# Substitutions in a minibinder against an ArsR family regulator

An arginine projected from a helix of the target, an ArsR family transcriptional regulator from Micrococcales, and met both a glutamate and a tyrosine of a 93-residue minibinder. All structures and binding outcomes here were computed rather than measured.

Target sequence: MSEEALADERDADAKALASTLRLRIIRLVKDTPLTNQQMADALGVPPATLLHHVRLLVERGFLESLPVRRGARGSRERPYLSTGKSWRSPSAPGTTRTMVQTFLDEFALAGGEAAMMTRLGVRLTPEHRDELRRRLNSLFQEYADRDDDVDGEPLSLFFAMHADVSRARAEASSRGAGSQLPP

Starting binder: MTLKELMLEEAKKHGFTEKQALAIAEEMVAFFEEMSAEGDKPTKEDFEQFEEYFEAALEDGLFEELEDIDVEDARELIESLKEQYEEVLEEEQ

Predicted structure:
């Protein structure tokens, strides 16, 4: 696959994830397969409107379509399940704002209550920042892969590590002001 | 004649390329299989819902095989299919 083709695939994946509704779909069917109608009911969206999003996510590999089954009344049922691709995909430019908004929307649905809330400032070299990132990803992946708590409560986690712009600007201004003034 | 075959014929008559016609037909079949309770006999309302679905897919622009399909042309095609399909059903009675 050419380098241009790989870039096109990543752009299509990023666009598919640039929707709060699509992120909610992916999370909704993380562990339990649901049909389009079941997802539509859970999300309060018309089934025909939701189906467009579901099929896009299947095309991009974020969901898989499971074998069609006959329901108890003979109706056709096509369940969908998340593949885990969204978790394994690197964050792309333009998806960060969507992830923040999805957290805010879902946190509001939870009544603004959190089992855990942390606010922390750090100072790290690039090497230690990368180490922290790797350790956190490993920890998150360990629990994301857990499949033996079948009676457990579903939880959503959100984490972001970003530049501390205010501290960086204050430090740069302090250095720049001193350097431009005569002795 | 299957609904897919009818759609392919109508799409070509409406000036869609073979690739476009196949893509539209596949979307229509997938939609009716998902949305129809019985899975094989779409109603008039099902065609109206497919129109909404398909227009949303075109506006999203994320399906490469649907690239360059005009929304008004698609609307005309879907309405033509609805009318022809109703005629086929009436003849079978």
């Amino acid at each position: 696959m050419s380098e241009e083709a790989l870039a096109d695939e990543r752009d299509a994946d990023a666009k598919a994830l640039a929707s709060t509704l699509r992120l909610r779909i992916i999370r909704l069917v993380k562990d339990t397969p649901l049909t389009n109608q079941q997802m539509a009911d859970a999300l309060g969206v018309p089934p025909a409107t939701l189906l467009h999003h579901v099929r896009l996510l299947v095309e991009r590999g974020f969901l898989e379509s499971l074998p069609v089954r006959r329901g108890a009344r003979g109706s056709r049922e096509r369940p969908y399940l998340s593949t885990g691709k969204s978790w394994r995909s690197p964050s792309a430019p333009g998806t960060t704002r969507t992830m923040v908004q999805t957290f805010l929307d879902e946190f509001a649905l939870a009544g603004g209550e959190a089992a855990m809330m942390t606010r922390l400032g750090v100072r790290l070299t690039p090497e230690h920042r990368d180490e922290l990132r790797r350790r956190l990803n490993s920890l998150f992946q360990e629990y994301a892969d857990r499949d033996d708590d079948v009676d457990g409560e579903p939880l959503s986690l959100f984490f972001a590590m970003h530049a501390d712009v205010s501290r960086a600007r204050a430090e740069a201004s302090s250095r720049g002001a001193g350097s431009q003034l005569p002795p | 004649m299957t609904l897919k075959e009818l759609m392919l014929e109508e799409a070509k008559k409406h000036g869609f390329t073979e690739k476009q016609a196949l893509a539209i037909a596949e979307e229509m079949v997938a939609f009716f299989e998902e949305m129809s309770a019985e899975g094989d006999k779409p109603t008039k309302e099902d065609f109206e819902q497919f129109e909404e679905y398909f227009e949303a897919a075109l506006e999203d622009g994320l399906f490469e095989e649907l690239e360059d399909i005009d929304v008004e042309d698609a609307r005309e095609l879907i309405e033509s299919l609805k009318e022809q399909y109703e005629e086929v059903l009436e003849e079978e009675q």

Each step made substitutions in the baseline, the best binder so far.

## Step 1: A56E

A56, on binder helix 3, only grazed target H52. In the prediction, A56E seemed to leave affinity about intact, and it was not kept. The glutamate hydrogen-bonded to target T49, while binder A30 gained a contact and L62 lost one, changes that may have offset each other.

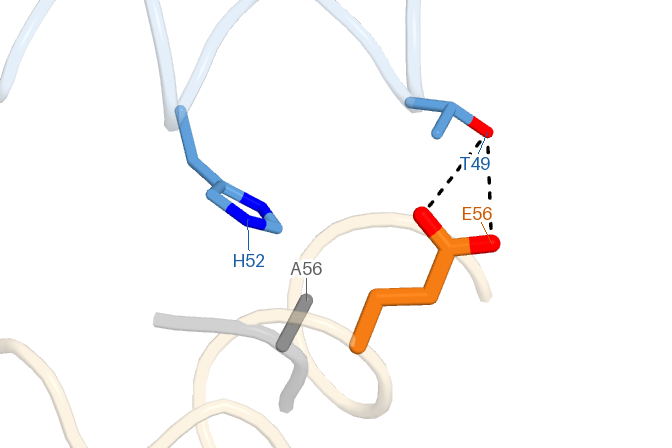
A56E beside target T49 and H52, with the old side chain gray, the new one orange and target residues blue. The close-ups each come from a single predicted structure, whose polar contacts are dashed; the discussion ignores those that don't recur across predictions.

## Step 2: F31W/A37G

F31, on binder helix 2, rested against target A48 and L51; loop residue A37 had no steady partner. With F31W/A37G applied, binding was expected to weaken greatly, so the baseline stayed. The variant could not be placed reliably. Tryptophan may have been too bulky, or glycine too flexible.

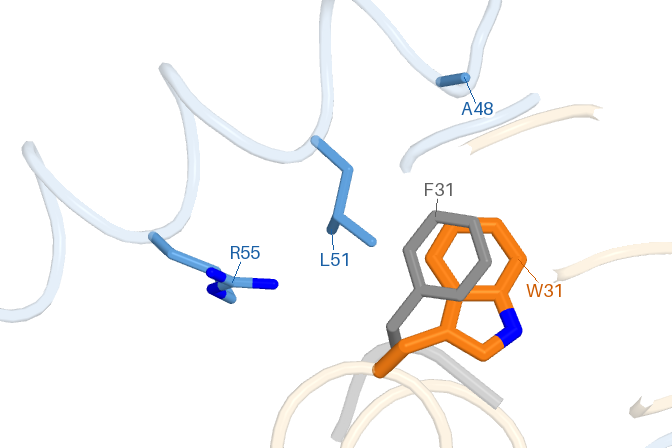
F31W with target A48, L51 and R55.

## Step 3: E27L/E33D

On helix 2, binder E27 formed a salt bridge with target R55, and E33 brushed target R76 and R78. Predicted affinity after E27L/E33D stood below the baseline's, and the pair was dropped. No dependable pose emerged. Leucine cannot form a salt bridge, a plausible cost, though E33D may also have contributed.

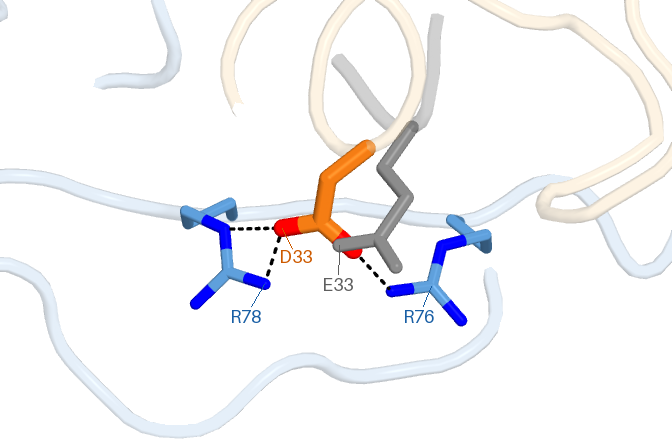
E33D with target R76 and R78.

## Step 4: A37P/A57I

Binder A37 lacked a stable contact, and A57, on helix 3, just reached target H52. Per the model, A37P/A57I probably boosted affinity, and it became the baseline.

P37 made a backbone-to-backbone hydrogen bond with target R76, while I57 and A56 settled against H52. Binder L62 reached target A12, and D60 exchanged its salt bridge with target R22 for a backbone hydrogen bond to K15. Proline may have steadied the loop and isoleucine filled space beside the histidine, but neither was tested alone.

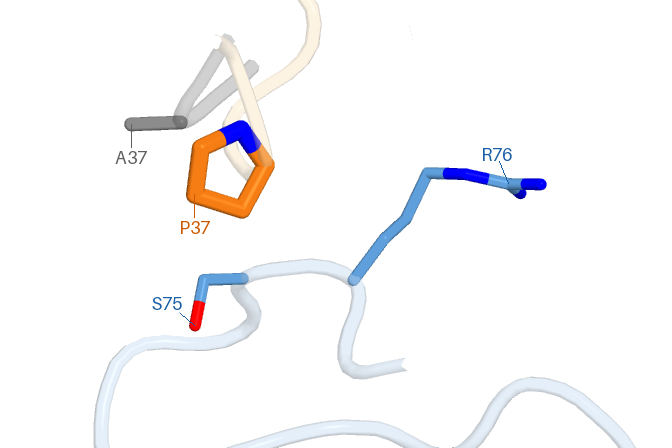
A37P with target S75 and R76.

## Step 5: P37W/F63W

Binder P37 held the backbone of target R76, and loop residue F63 lay against target R55, L56 and E59. P37W/F63W seemed to diminish predicted affinity and was set aside. W37 touched target V68 and R76 and still bonded to that backbone; W63 kept the phenylalanine's partners. However, binder D60 lost its bond to target K15 and L62 left A12, suggesting that the larger rings displaced this edge.

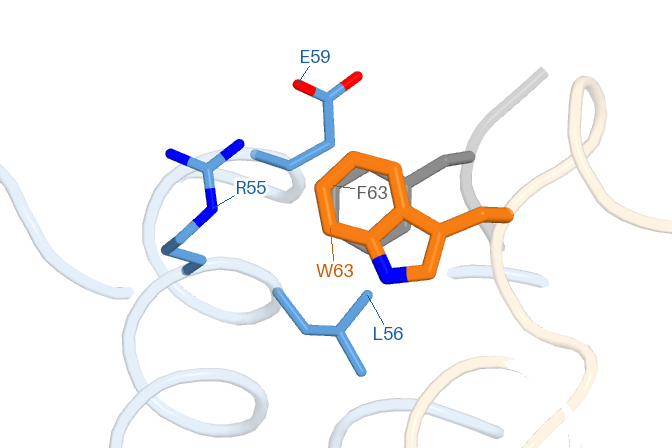
F63W with target R55, L56 and E59.

## Step 6: E27Y/Y53E

Binder E27 paired with target R55, and Y53, on helix 3, covered target L51 and H52. With E27Y/Y53E, binding was expected to weaken, leaving the baseline unchanged. Y27 leaned on R55, while E53 touched target A48 and hydrogen-bonded to T49. Binder A56, D60 and L62 also shed contacts. The new interactions apparently could not replace a charge pair and aromatic cover.

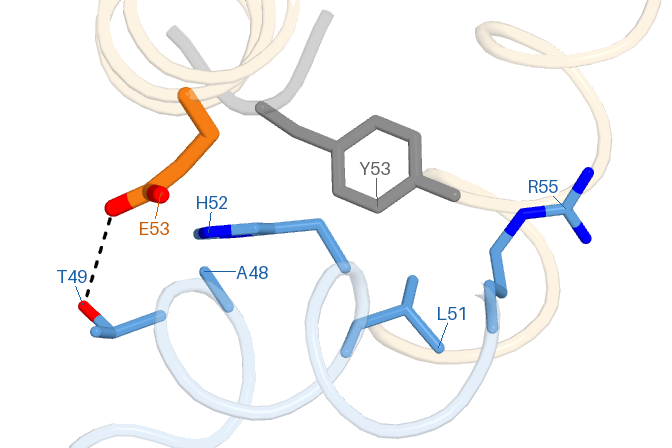
Y53E with target A48, T49, L51, H52 and R55.

## Step 7: E27V/E33D/D60E

Binder E27 bridged to target R55, E33 had no steady partner, and D60, on helix 3, hydrogen-bonded with target K15 and H52. Computed affinity after E27V/E33D/D60E stood far below the baseline's, and none was retained. Without a trustworthy pose the cause remained uncertain; removing the charge at 27 and lengthening the acid at 60 were both candidates.

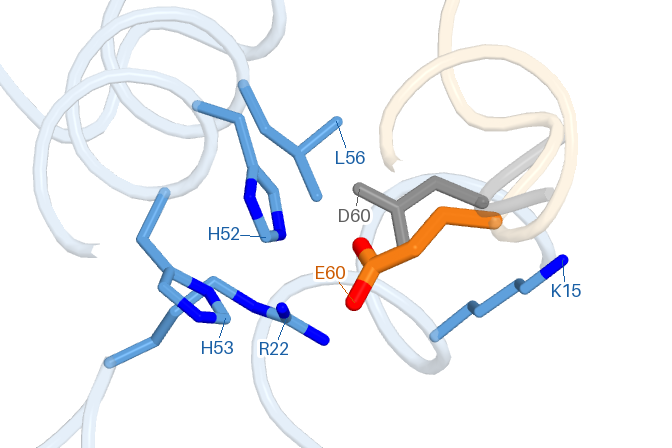
D60E, laid onto the earlier design's pose, with target K15, R22 and H52.

## Step 8: K13E/E26D/F63Q

Binder K13 (helix 1) and E26 (helix 2) made no lasting contact, whereas F63 met target R55, L56 and E59. Per the model, K13E/E26D/F63Q probably lowered affinity, and the baseline held. E13 remained free, D26 skimmed R55, and Q63 kept only E59. Reduced packing there, along with contacts lost by binder A56, D60 and L62, may have been responsible.

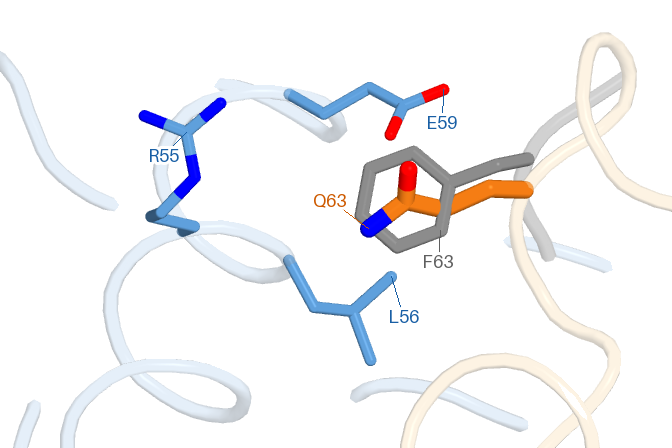
F63Q with target R55, L56 and E59.

## Step 9: F63K/Q84K

Binder F63 still lay across target R55, L56 and E59; Q84, on helix 4, had no regular partner. F63K/Q84K seemed to enhance predicted affinity and was carried forward.

K63 formed a salt bridge with E59, while K84 stayed unengaged. Binder E38 gained a salt bridge with target R70 and a hydrogen bond to the R76 backbone, and A30 met R55, although binder M35, P37 and D60 gave up contacts. Better charge pairing plausibly outweighed those losses.

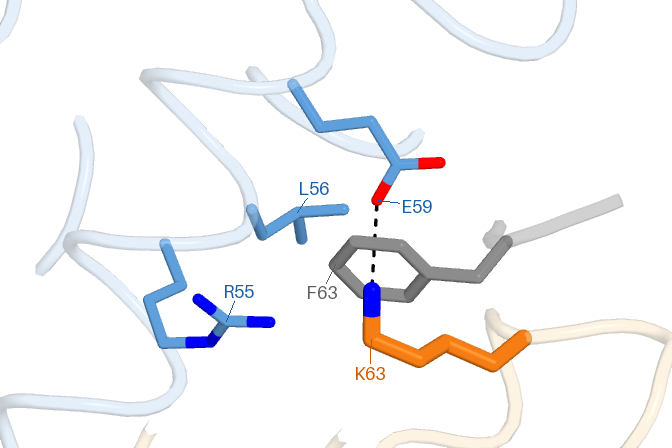
F63K with target R55, L56 and E59.

## Step 10: Y53I/L62I

Binder Y53 now spanned target A48, L51, H52 and R55, hydrogen-bonding to the arginine, and loop residue L62 touched target K15. With Y53I/L62I applied, binding was expected to weaken sharply, and both were discarded. No convincing placement was found. Isoleucine lacks tyrosine's reach and hydroxyl, a likely cost that could not be separated from L62I.

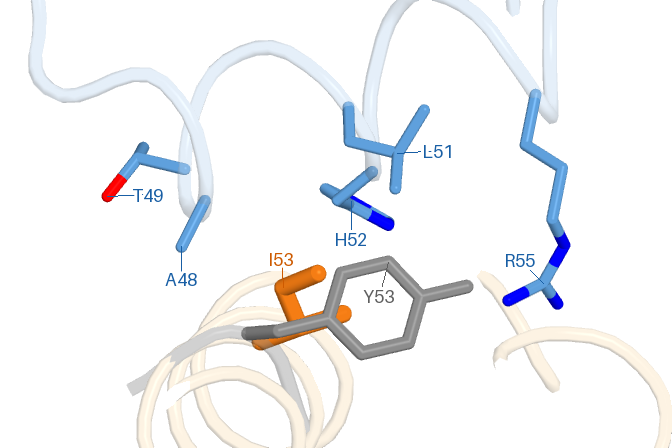
Y53I with target A48, T49, L51, H52 and R55.

## Step 11: E27W/F31I

Binder E27 paired with target R55, and F31 sat on target A48 and L51. Modelled affinity after E27W/F31I stood far below that of the baseline, which remained in place. W27 scarcely reached R55, I31 only grazed L51, and binder M35 came off L51. Helix 2 appeared to lose electrostatic and hydrophobic anchoring together.

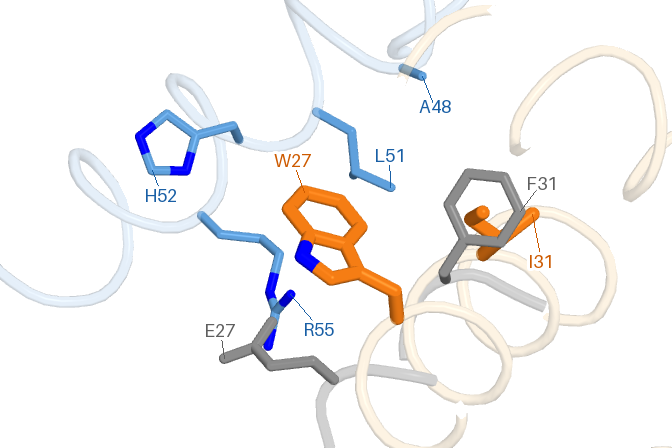
E27W/F31I with target A48, L51, H52 and R55.

## Step 12: E52I

E52, on binder helix 3, lay against target A48 and hydrogen-bonded to T49. Per the model, E52I probably boosted affinity, and it joined the baseline. I52 kept the A48 contact without the hydrogen bond. A nonpolar side chain likely suited alanine's methyl group better than a carboxylate, which is costly to withdraw from water.

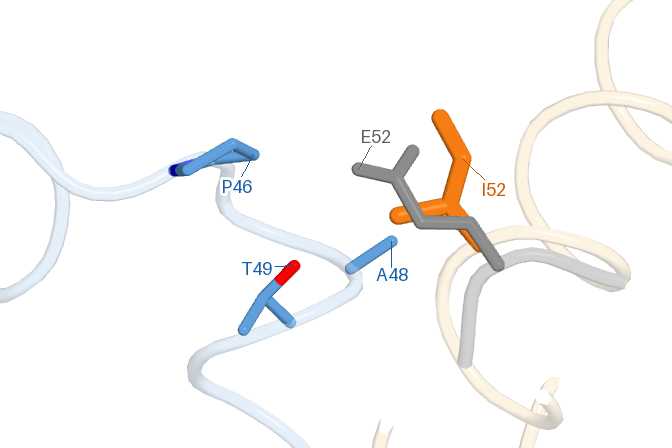
E52I with target P46, A48 and T49.

## Step 13: E51K/F54L/E67K

Binder E51 and F54, on helix 3, and E67, in a loop, had no consistent target contact. E51K/F54L/E67K seemed to enhance computed affinity, and all were adopted. None of the new residues engaged the target, and binder K63 lost its bridge to target E59, so the contacts did not explain the gain.

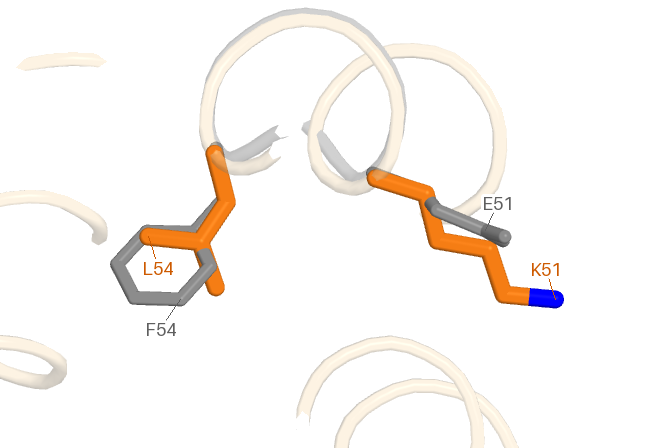
E51K and F54L, with no target residue close enough to draw.

## Step 14: F31L/A56T/I57V

Binder F31 covered target A48 and L51, A56 touched target T49 and H52, and I57 also met H52. With F31L/A56T/I57V, binding was expected to weaken greatly, so the baseline stood. L31 retained only L51, T56 and V57 only H52, and binder M35 left target P47 and L51. These modest changes of shape probably disturbed a close fit.

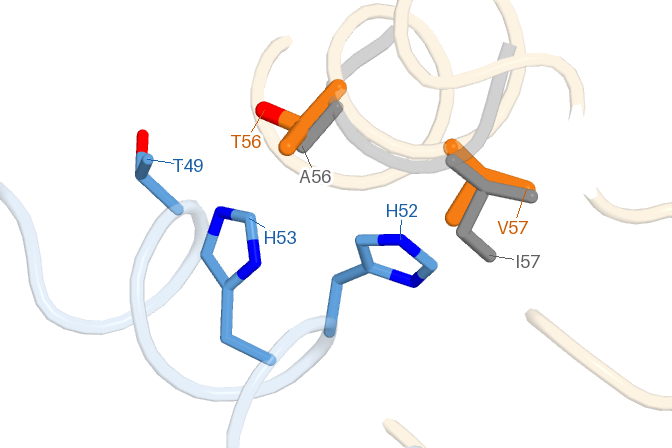
A56T and I57V with target T49, H52 and H53.

## Step 15: A30S/Y53L

A30, on binder helix 2, brushed target R55, while Y53 bonded to that arginine and covered target A48, L51 and H52. Predicted affinity after A30S/Y53L stood far below the baseline's, and the pair was dropped. S30 hydrogen-bonded to R55, but L53 reached only A48 and H52, and binder M35 lost target P47 and L51. The serine apparently could not compensate for the missing ring.

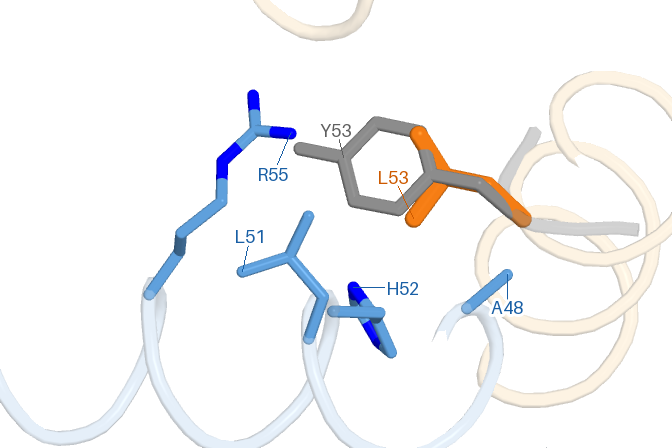
Y53L with target A48, L51, H52 and R55.

## The final design: A37P/E51K/E52I/F54L/A57I/F63K/E67K/Q84K

The best design came from step 13. It was predicted to bind far better than the start, with a confidently modelled interface.

Final binder: MTLKELMLEEAKKHGFTEKQALAIAEEMVAFFEEMSPEGDKPTKEDFEQFKIYLEAILEDGLKEELKDIDVEDARELIESLKEKYEEVLEEEQ

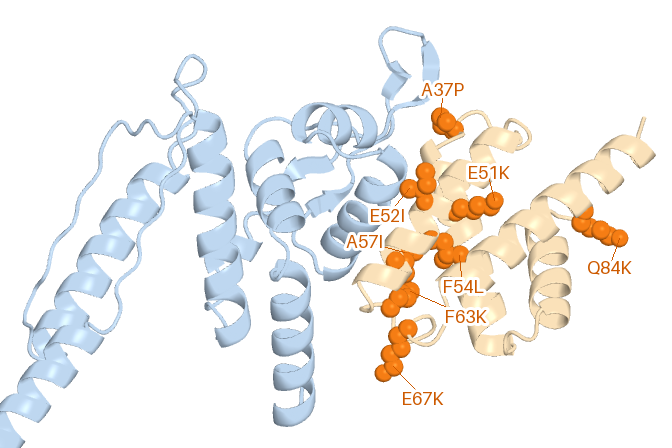
The final complex, with the target pale blue, the binder pale orange and side chains that differ from the start as orange spheres.

## What the target wanted

The predictions favored aromatic cover of the target helix bearing A48, L51, H52 and R55, supplied by binder F31 and Y53, with the tyrosine also hydrogen-bonding to R55. Nonpolar M35, I52 and I57 and the small A56 completed that packing. Around it, binder acids met target arginines: E27 with R55, E34 with R78, E38 with R70 and, restored in the final model, D60 with R22. Binder P37 and E38 hydrogen-bonded to target R76, while position 63 needed no aromatic ring.

The predictions disfavored every variant that replaced binder E27, F31 or Y53, although each carried other substitutions too. They favored keeping that acid and both rings, and avoiding trades of close nonpolar packing for an extra hydrogen bond.